A methionine leading into a run of lysines marks one end of this site on the lamin tail domain (LTD) of Drosophila melanogaster Lamin-C. The binder is an antibody Fv. Every structure and outcome described here comes from a model, and none has been checked by experiment.

Target sequence: SEYSVNAAAKGDLEIIEADVEGRFIKLHNKGTEEINLTGWQLTRIAGDEELAFKFSRGSKVLGGASVTIWSVDAGTAHDPPNNLVMKKKWPVANSMRSVLANADKEDVASYDRVR

Starting design: VH: EVQLVESGGGLVQPGGSLRLSCAASGFDLDTRPINWVRQAPGKGLEWVGEIENFVDETTTHYAESVKGRFTISRDDSKNSLYLQMNSLKTEDTAVYYCARLRRSFALLPGMPLKKDPWGQGTTVTVSS VL: DIVMTQTPLSLSVTPGQPASISCKSSQSLLHSDGRTQLNWVLQKPGQSPQRLIYEASNRISGVPDRFSGSGSGTDFTLKISRVEAEDVGVYYCMQNRKHLTFGQGTKLEIK

Predicted complex (target, then binder):
Amino acid sequence: SEYSVNAAAKGDLEIIEADVEGRFIKLHNKGTEEINLTGWQLTRIAGDEELAFKFSRGSKVLGGASVTIWSVDAGTAHDPPNNLVMKKKWPVANSMRSVLANADKEDVASYDRVR
Amino acid sequence: EVQLVESGGGLVQPGGSLRLSCAASGFDLDTRPINWVRQAPGKGLEWVGEIENFVDETTTHYAESVKGRFTISRDDSKNSLYLQMNSLKTEDTAVYYCARLRRSFALLPGMPLKKDPWGQGTTVTVSS
Amino acid sequence: DIVMTQTPLSLSVTPGQPASISCKSSQSLLHSDGRTQLNWVLQKPGQSPQRLIYEASNRISGVPDRFSGSGSGTDFTLKISRVEAEDVGVYYCMQNRKHLTFGQGTKLEIK
């Protein structure tokens, strides 16, 4: 295989998709309870580049719902709480890591694509 | 090539103020955290503070010895960050460095981290 | 908040002999991603600091293999298997688990 994907989560919020062209990263809450995302961060590491997105006050994801963090050029409207558009593009490379950390800066989910 | 260049040091009296600059080239400041580190004459290295750069937000942190007196800020149009130092004390006398400490990306096996950029430092002397 | 304590604070070493520097942290430096956030930094005379070792045991690109780091949790060691003249300077351990803090430094001199 040209690629392998490894994803992990310590709780109900998972990274379920990280677009290979850098258009978005998608999180899914597999639990029943709403998760408050205030102060959480999503970091992409790709080659020599690193980009971090911090969830603003009021960010949330309901049980069973998803939230997608879109790159500026993806053509998607900013529509909280489920569709958030950031002012830069997710960096891409042959090997990439996307990591979700909670407000205490502890890693809770990851999504790795390795060539 | 990645570079950091500090400037703005000088002689200032206790209670005075001074603003240091750190100009970055070869990378964008808004994609990496940057640290200020200082070294008093004949002494060791001491962390001063950092700016964490998020896409749409910045967060700063400070050593207890400077909290409330020093402020880190950033100007993306000049790709520069600043250290505003107020209420200066003689113990703030030091060479001040800015530095970017790169993080490991474990998914690239056998590839050690490259050398970190540190500036050459700018000297602040707080004396009566 | 994490305090870093180095021993010894000074070493005088005959060229070609080994050197060893100990560093202890007040808290575990193990991050939730499984990586240990301990670094070794060298400041040669008249120069800016430069990192030699990251994640306790990994050498920065271009660092000679006579430098090796070991340890876990709160106890760490830097070893130089054969000290050379260009190794003189002050060595600091540095944690980057929660901001940055440095040890007091160990000055390495050649006899």

Numbering runs sequentially along each chain and follows no antibody scheme. At the start, the heavy-chain loops face target residues including D48, E50 to K54, M86 to K88, and R97, while light-chain CDR-L1 lies beside target D107. Each variant is made from the current lead and compared with it, and changes carry forward only when they produce a new lead.

What does heavy-chain V55Y+F105M+L107E do to the starting design?

Prediction: It makes the design inferior by the score. Heavy-chain V55 had nestled against target L51, M86, K87 and K88, while heavy-chain F105 and L107 both touched target R97. The model cannot place the variant reliably, so contacts cannot explain the loss.

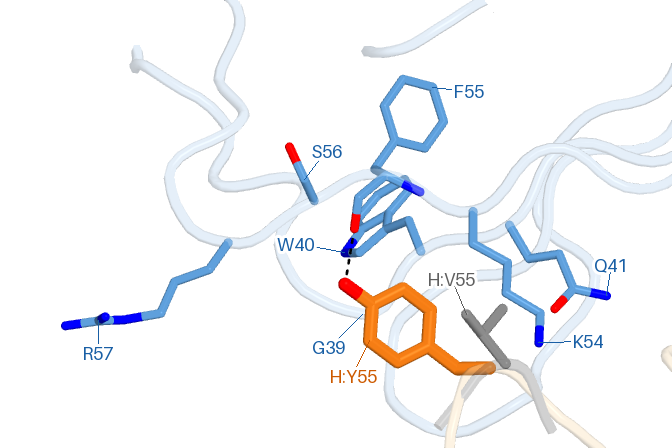
Heavy-chain V55Y is overlaid near target Q41, K54 and F55, with the old side chain gray, the new one orange and the target blue. In every panel, a dashed line is a polar contact in that particular model; a bond that most other predictions lack is treated as absent in the text.

How does heavy-chain L107Y fare?

Prediction: Predicted affinity holds about level. The CDR-H3 leucine lay against target M96, R97 and D112, whereas tyrosine only grazes R97. The pose shifts, and new bonds, including a salt bridge from heavy-chain R102 to target E50, may offset the lost packing.

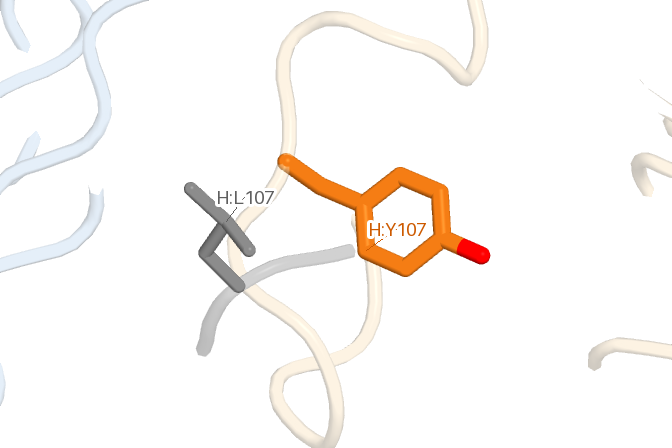
Heavy-chain L107Y is overlaid, with no target residue near enough to draw.

What follows from light-chain H31R?

Prediction: Predicted affinity rises, and this becomes the current lead. Histidine rested on target D107; the longer arginine donates a hydrogen bond to the backbone of target K105. The pose also shifts, bringing heavy-chain L108 onto target R97 and D112, so the gain need not come from that bond.

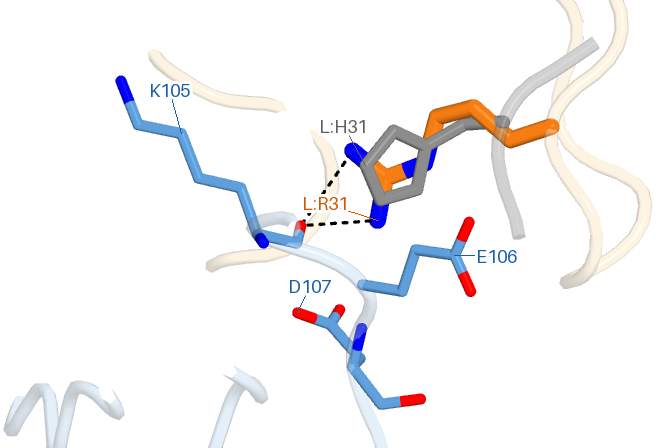
Light-chain H31R is overlaid beside target K105, E106 and D107.

How does heavy-chain R32K compare?

Prediction: The variant is superior by the score and takes over as lead. In CDR-H1, arginine bonded to the backbone of target D48 and touched E49 and E50. Lysine stays against E50 and forms a salt bridge with E49, while heavy-chain R100 gains one with target E50. The smaller cation probably lets charges pair better along this acidic stretch.

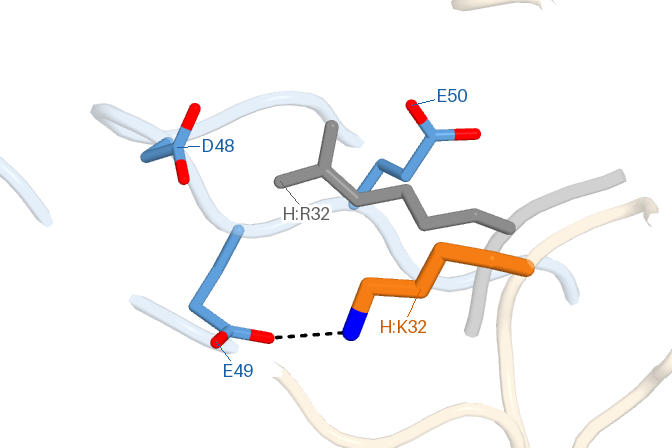
Heavy-chain R32K appears with target D48, E49 and E50.

What happens with heavy-chain E52D+K114V and light-chain R31H?

Prediction: Predicted affinity falls sharply. Heavy-chain D52 keeps the salt bridge to target K105, and heavy-chain V114 gives up only a glancing touch of target D48. Light-chain H31 trades arginine's bonds to target K105 and D107 for simple packing on D107, and heavy-chain R100 loses its bridge to target E50. Those polar losses may matter, but no single change can be blamed.

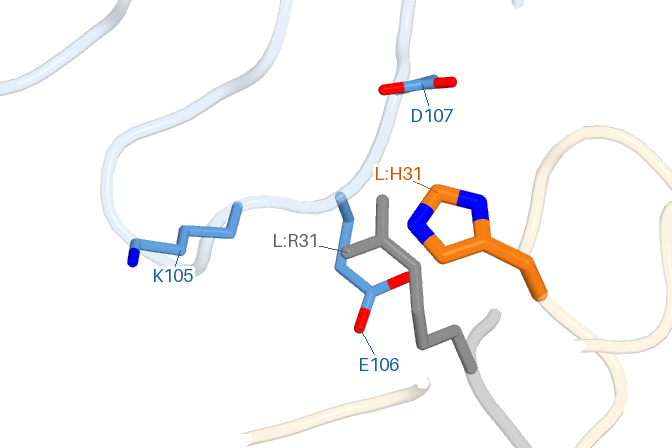
Light-chain R31H appears with target K105, E106 and D107.

Where does heavy-chain E57Y with light-chain R31H+S32H stand?

Prediction: By the score, it is far inferior. Heavy-chain Y57 still touches target K54 but has no charge to pair with it. Light-chain H31 again loses arginine's bonds, although light-chain H32 packs and hydrogen-bonds with target K10 and E106. In the shifted pose, the added packing apparently cannot make up for what is lost.

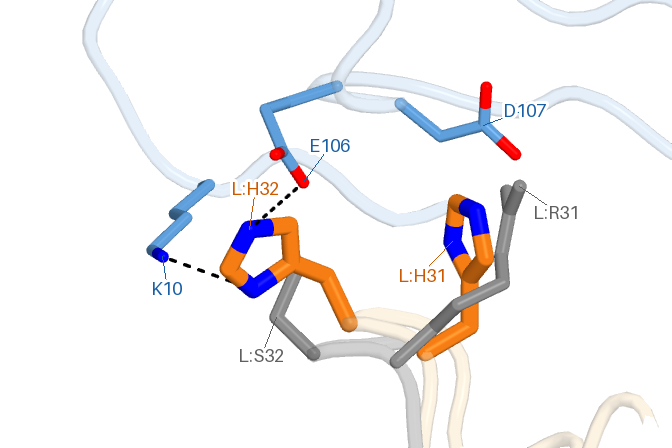
Light-chain R31H+S32H is overlaid near target K10, E106 and D107.

What is the effect of heavy-chain R103N?

Prediction: The variant roughly ties with the current lead. Asparagine replaces a salt bridge to target E50 with a hydrogen bond and keeps the packing. A neutral polar group seems sufficient, perhaps because heavy-chain R100 already pairs with that glutamate.

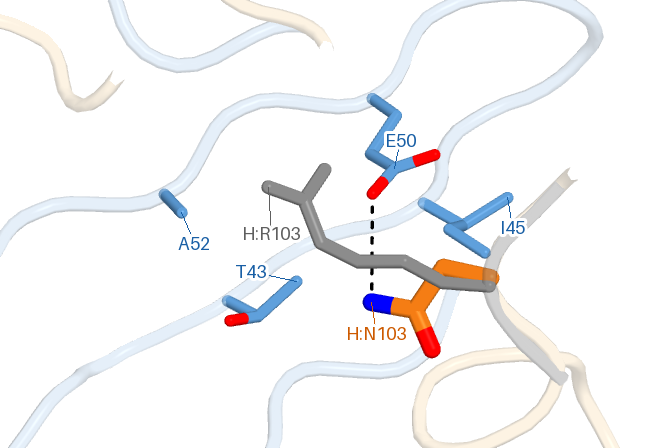
Heavy-chain R103N appears among target T43, I45, E50 and A52.

How does the design respond to heavy-chain F54I?

Prediction: There is a large fall in predicted affinity. The CDR-H2 phenylalanine spanned target Q41, A52 and K54; isoleucine misses A52. The pose shifts, and neighbouring heavy-chain V55 loses contact with target K87. A broad, flat ring probably covers these strands better than a branched side chain.

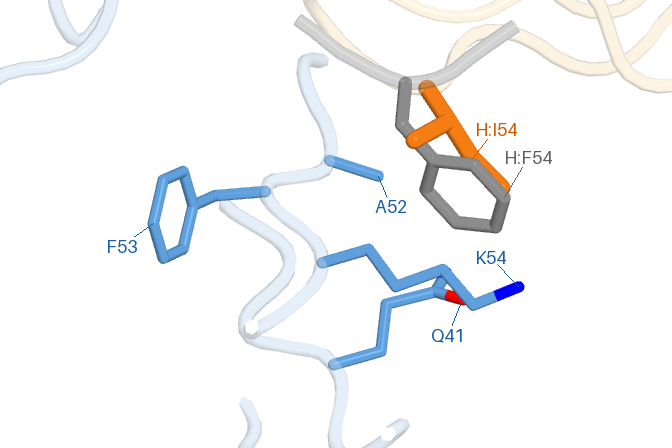
Heavy-chain F54I appears with target Q41, A52, F53 and K54.

What comes of heavy-chain L108I?

Prediction: Little changes in predicted affinity. Leucine touched target D112 and V114, whereas isoleucine meets target S95. Heavy-chain R103 and F105 gain packing around target I45 to G47, which may balance the lost bridge between heavy-chain R100 and target E50.

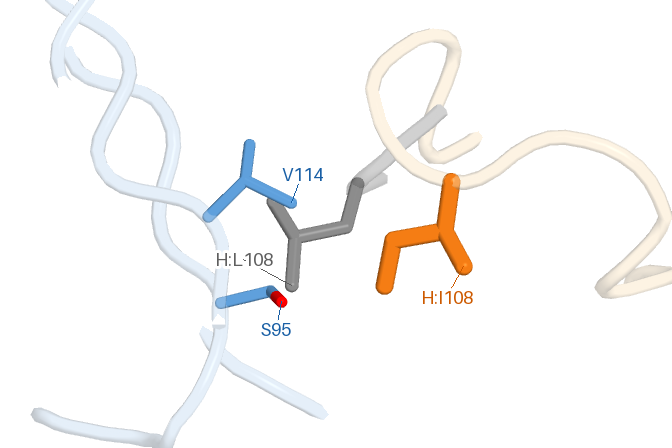
Heavy-chain L108I is overlaid near target S95 and V114.

How does heavy-chain F54Y+E57D+L108W perform?

Prediction: It is inferior by the score. Heavy-chain Y54 keeps the ring's contacts and adds a hydrogen bond to target Q41, heavy-chain D57 retains the bridge to target K54, and heavy-chain W108 moves onto target M96 and R97. These local contacts do not explain the decline. The cost may lie in CDR-H1, where heavy-chain T31 and K32 lose interactions with target E49 to L51.

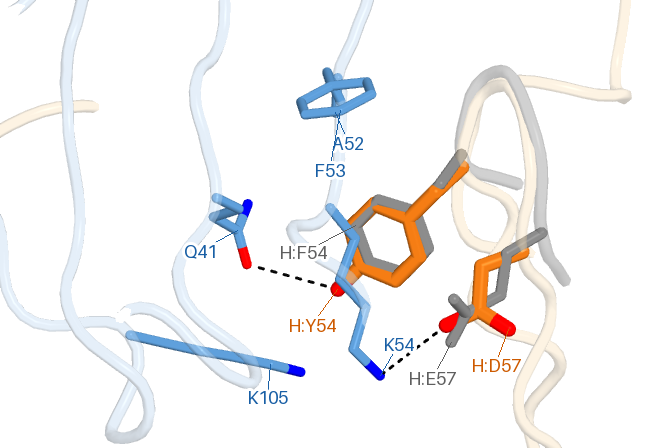
Heavy-chain F54Y+E57D appears with target Q41, A52, K54 and K105.

What does light-chain R31I do?

Prediction: Predicted affinity stays about the same. Isoleucine makes no lasting target contact, giving up arginine's bonds to target K105 and D107, while heavy-chain contacts rearrange. This suggests that arginine's earlier advantage over histidine does not depend on positive charge.

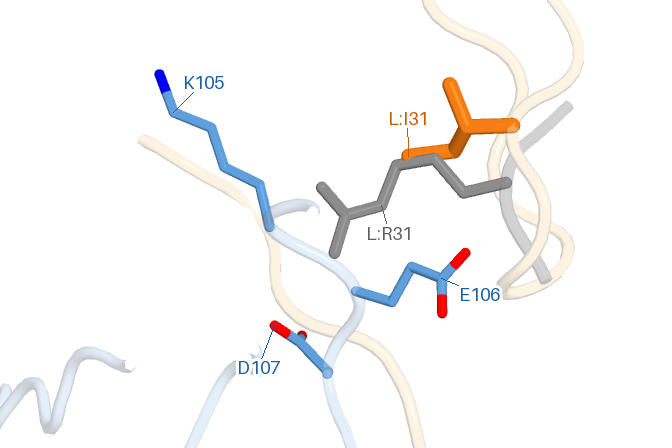
Light-chain R31I appears beside target K105, E106 and D107.

How does heavy-chain E57Q turn out?

Prediction: The score leaves it about even with the current lead. Glutamine still lies against target K54 and exchanges the salt bridge for a hydrogen bond to that residue's backbone. The negative charge appears dispensable when a similarly sized polar group takes its place.

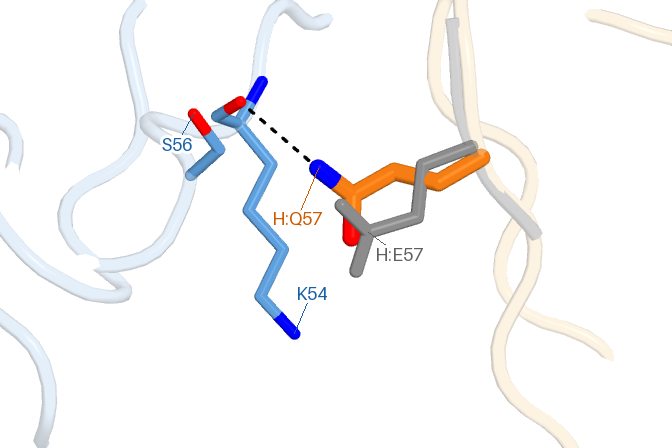
Heavy-chain E57Q appears with target K54 and S56.

What results from heavy-chain K32R+V55Y with light-chain R35Y?

Prediction: Predicted affinity falls steeply. Heavy-chain Y55 stays by target K87 and K88 but loses valine's packing on L51 and M86 and its backbone pairing with A52, suggesting that the ring is too bulky for this spot. Heavy-chain R32 bridges to target E50 instead of E49, and light-chain Y35 loses a bridge to target D107. The pose shifts, and any of the three changes could contribute.

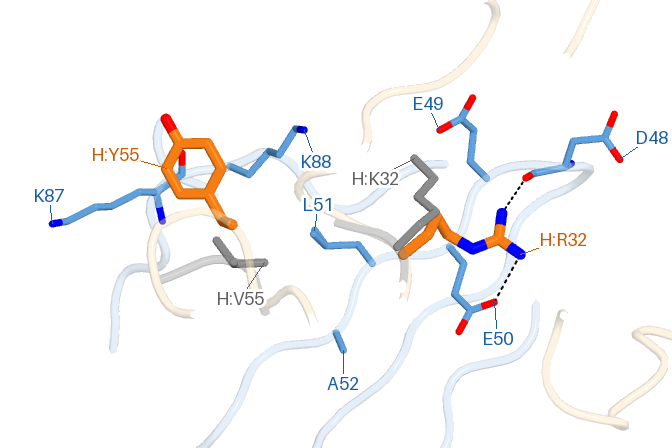
Heavy-chain K32R+V55Y appears with target D48 to A52, K87 and K88.

What happens with heavy-chain D30S+P109G and light-chain R31F?

Prediction: Predicted affinity rises, and all three changes enter the current lead. Heavy-chain S30 gives up a salt bridge to target K88. Heavy-chain G109 bonds through its backbone to target R97, which proline only brushed, and light-chain F31 exchanges arginine's bonds for packing on target E106. Heavy-chain R103 and A106 also gain bonds to target D107. Glycine's flexibility may help CDR-H3 settle, though its contribution is not isolated.

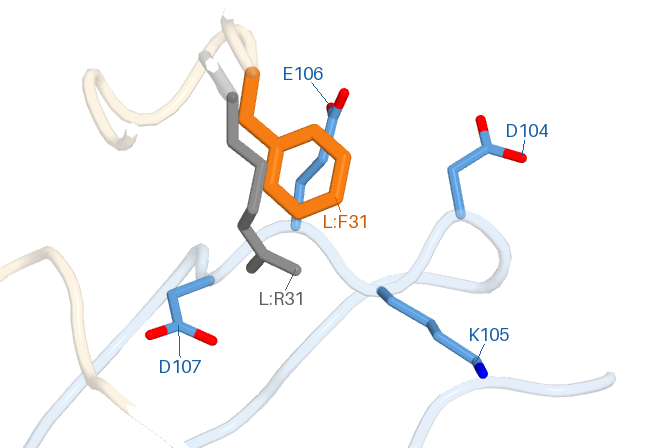
Light-chain R31F appears beside target D104 to D107.

How does heavy-chain E57W+L108R with light-chain S32Y compare?

Prediction: This combination is inferior by the score. In the current lead, heavy-chain L108 lies across target N6, A7, A8, S110 and D112; arginine holds none of these contacts, perhaps because a long, charged side chain suits this alanine-rich patch poorly. Heavy-chain W57 also loses the bridge to target K54, and light-chain Y32 the hydrogen bond to target E106.

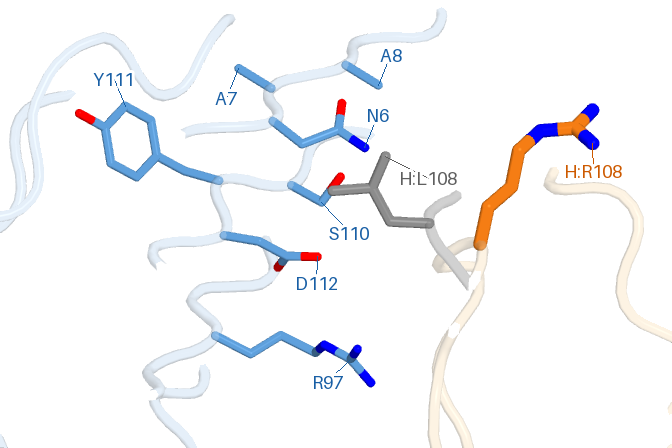
Heavy-chain L108R appears with target N6 to A8, R97 and S110 to D112.

What follows from heavy-chain R100H+L108V with light-chain S32Y?

Prediction: Predicted affinity falls a long way. Heavy-chain H100, shorter and mostly neutral, scarcely reaches target E50, which arginine had bridged. Heavy-chain V108 leaves leucine's patch for target S95, and light-chain Y32 meets target K10 and V108 but loses E106. The pose shifts, plausibly because two CDR-H3 footholds weaken together.

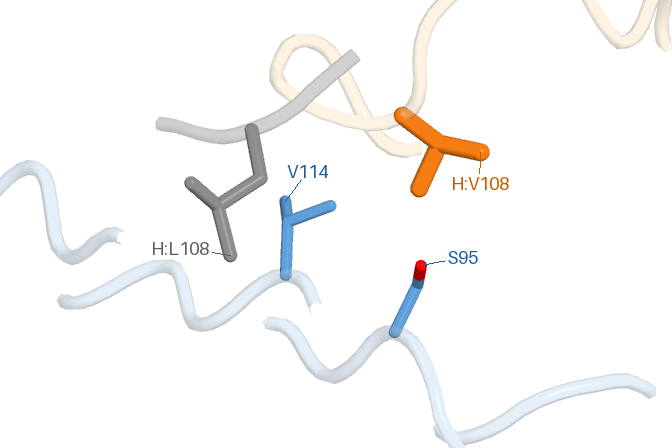
Heavy-chain L108V is overlaid near target S95 and V114.

Where does heavy-chain S30D+G109P with light-chain D33F stand?

Prediction: It is about level by the score. Heavy-chain D30 restores the bridge to target K88, while heavy-chain P109 loses the backbone bond to target R97. Light-chain F33 removes a negative charge near target D107 and spreads over target A8 to K10 and D107 to A109. Gains and losses may cancel in the shifted pose.

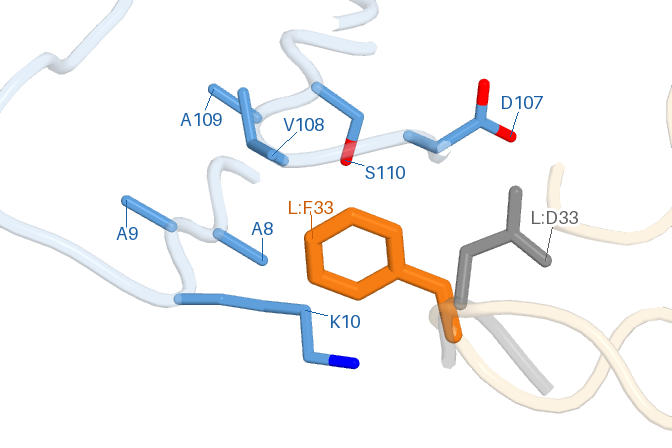
Light-chain D33F is overlaid near target A8 to K10 and D107 to S110.

What is the effect of heavy-chain M111F with light-chain F31R+I60L?

Prediction: Predicted affinity falls. Light-chain R31 leaves target E106 and bonds to the backbone of target D104 and K105, while heavy-chain R100 loses its bridge to target E50. Neither heavy-chain 111 nor light-chain 60 keeps a target contact before or after, though indirect effects remain possible.

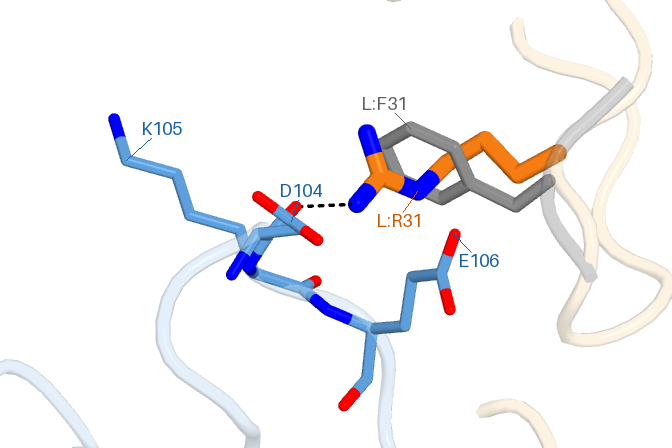
Light-chain F31R appears beside target D104, K105 and E106.

The best design overall carries heavy-chain D30S+R32K+P109G and light-chain H31F. It is far superior to the start by the score, and its interface is modelled with confidence.

Final design: VH: EVQLVESGGGLVQPGGSLRLSCAASGFDLSTKPINWVRQAPGKGLEWVGEIENFVDETTTHYAESVKGRFTISRDDSKNSLYLQMNSLKTEDTAVYYCARLRRSFALLGGMPLKKDPWGQGTTVTVSS VL: DIVMTQTPLSLSVTPGQPASISCKSSQSLLFSDGRTQLNWVLQKPGQSPQRLIYEASNRISGVPDRFSGSGSGTDFTLKISRVEAEDVGVYYCMQNRKHLTFGQGTKLEIK

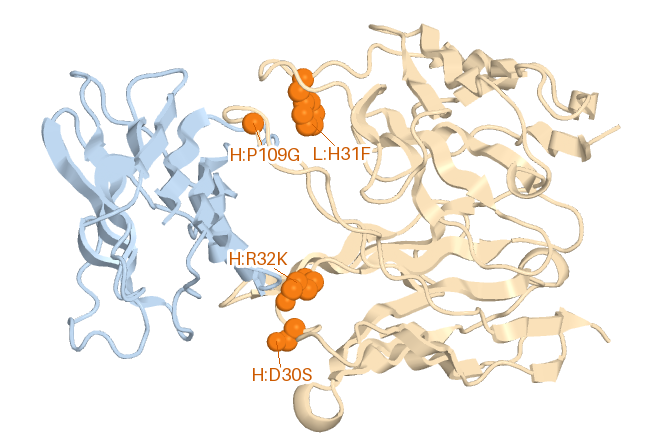
The final complex shows the target in pale blue, the binder in pale orange and the side chains that differ from the start as orange spheres.

The predictions favor a CDR-H2 that fits closely against the target's strands: an aromatic ring at heavy-chain 54 over target Q41, A52 and K54, and a compact valine at heavy-chain 55 against target L51 and M86. Heavy-chain 57 can meet target K54 with either glutamate or glutamine. Opposite the acidic target stretch D48 to E50, they favor cations, with lysine ahead of arginine at heavy-chain 32 and arginines retained at heavy-chain 100 and 102.

On less direct evidence, they favor leucine at heavy-chain 108 on the patch around target A7, glycine at heavy-chain 109 beside target R97, and phenylalanine at light-chain 31 against target E106. They argue against isoleucine at heavy-chain 54 and histidine at light-chain 31. Tyrosine at heavy-chain 55, histidine at heavy-chain 100, and arginine, valine or tryptophan at heavy-chain 108 also look worth avoiding, although each appears only alongside other changes.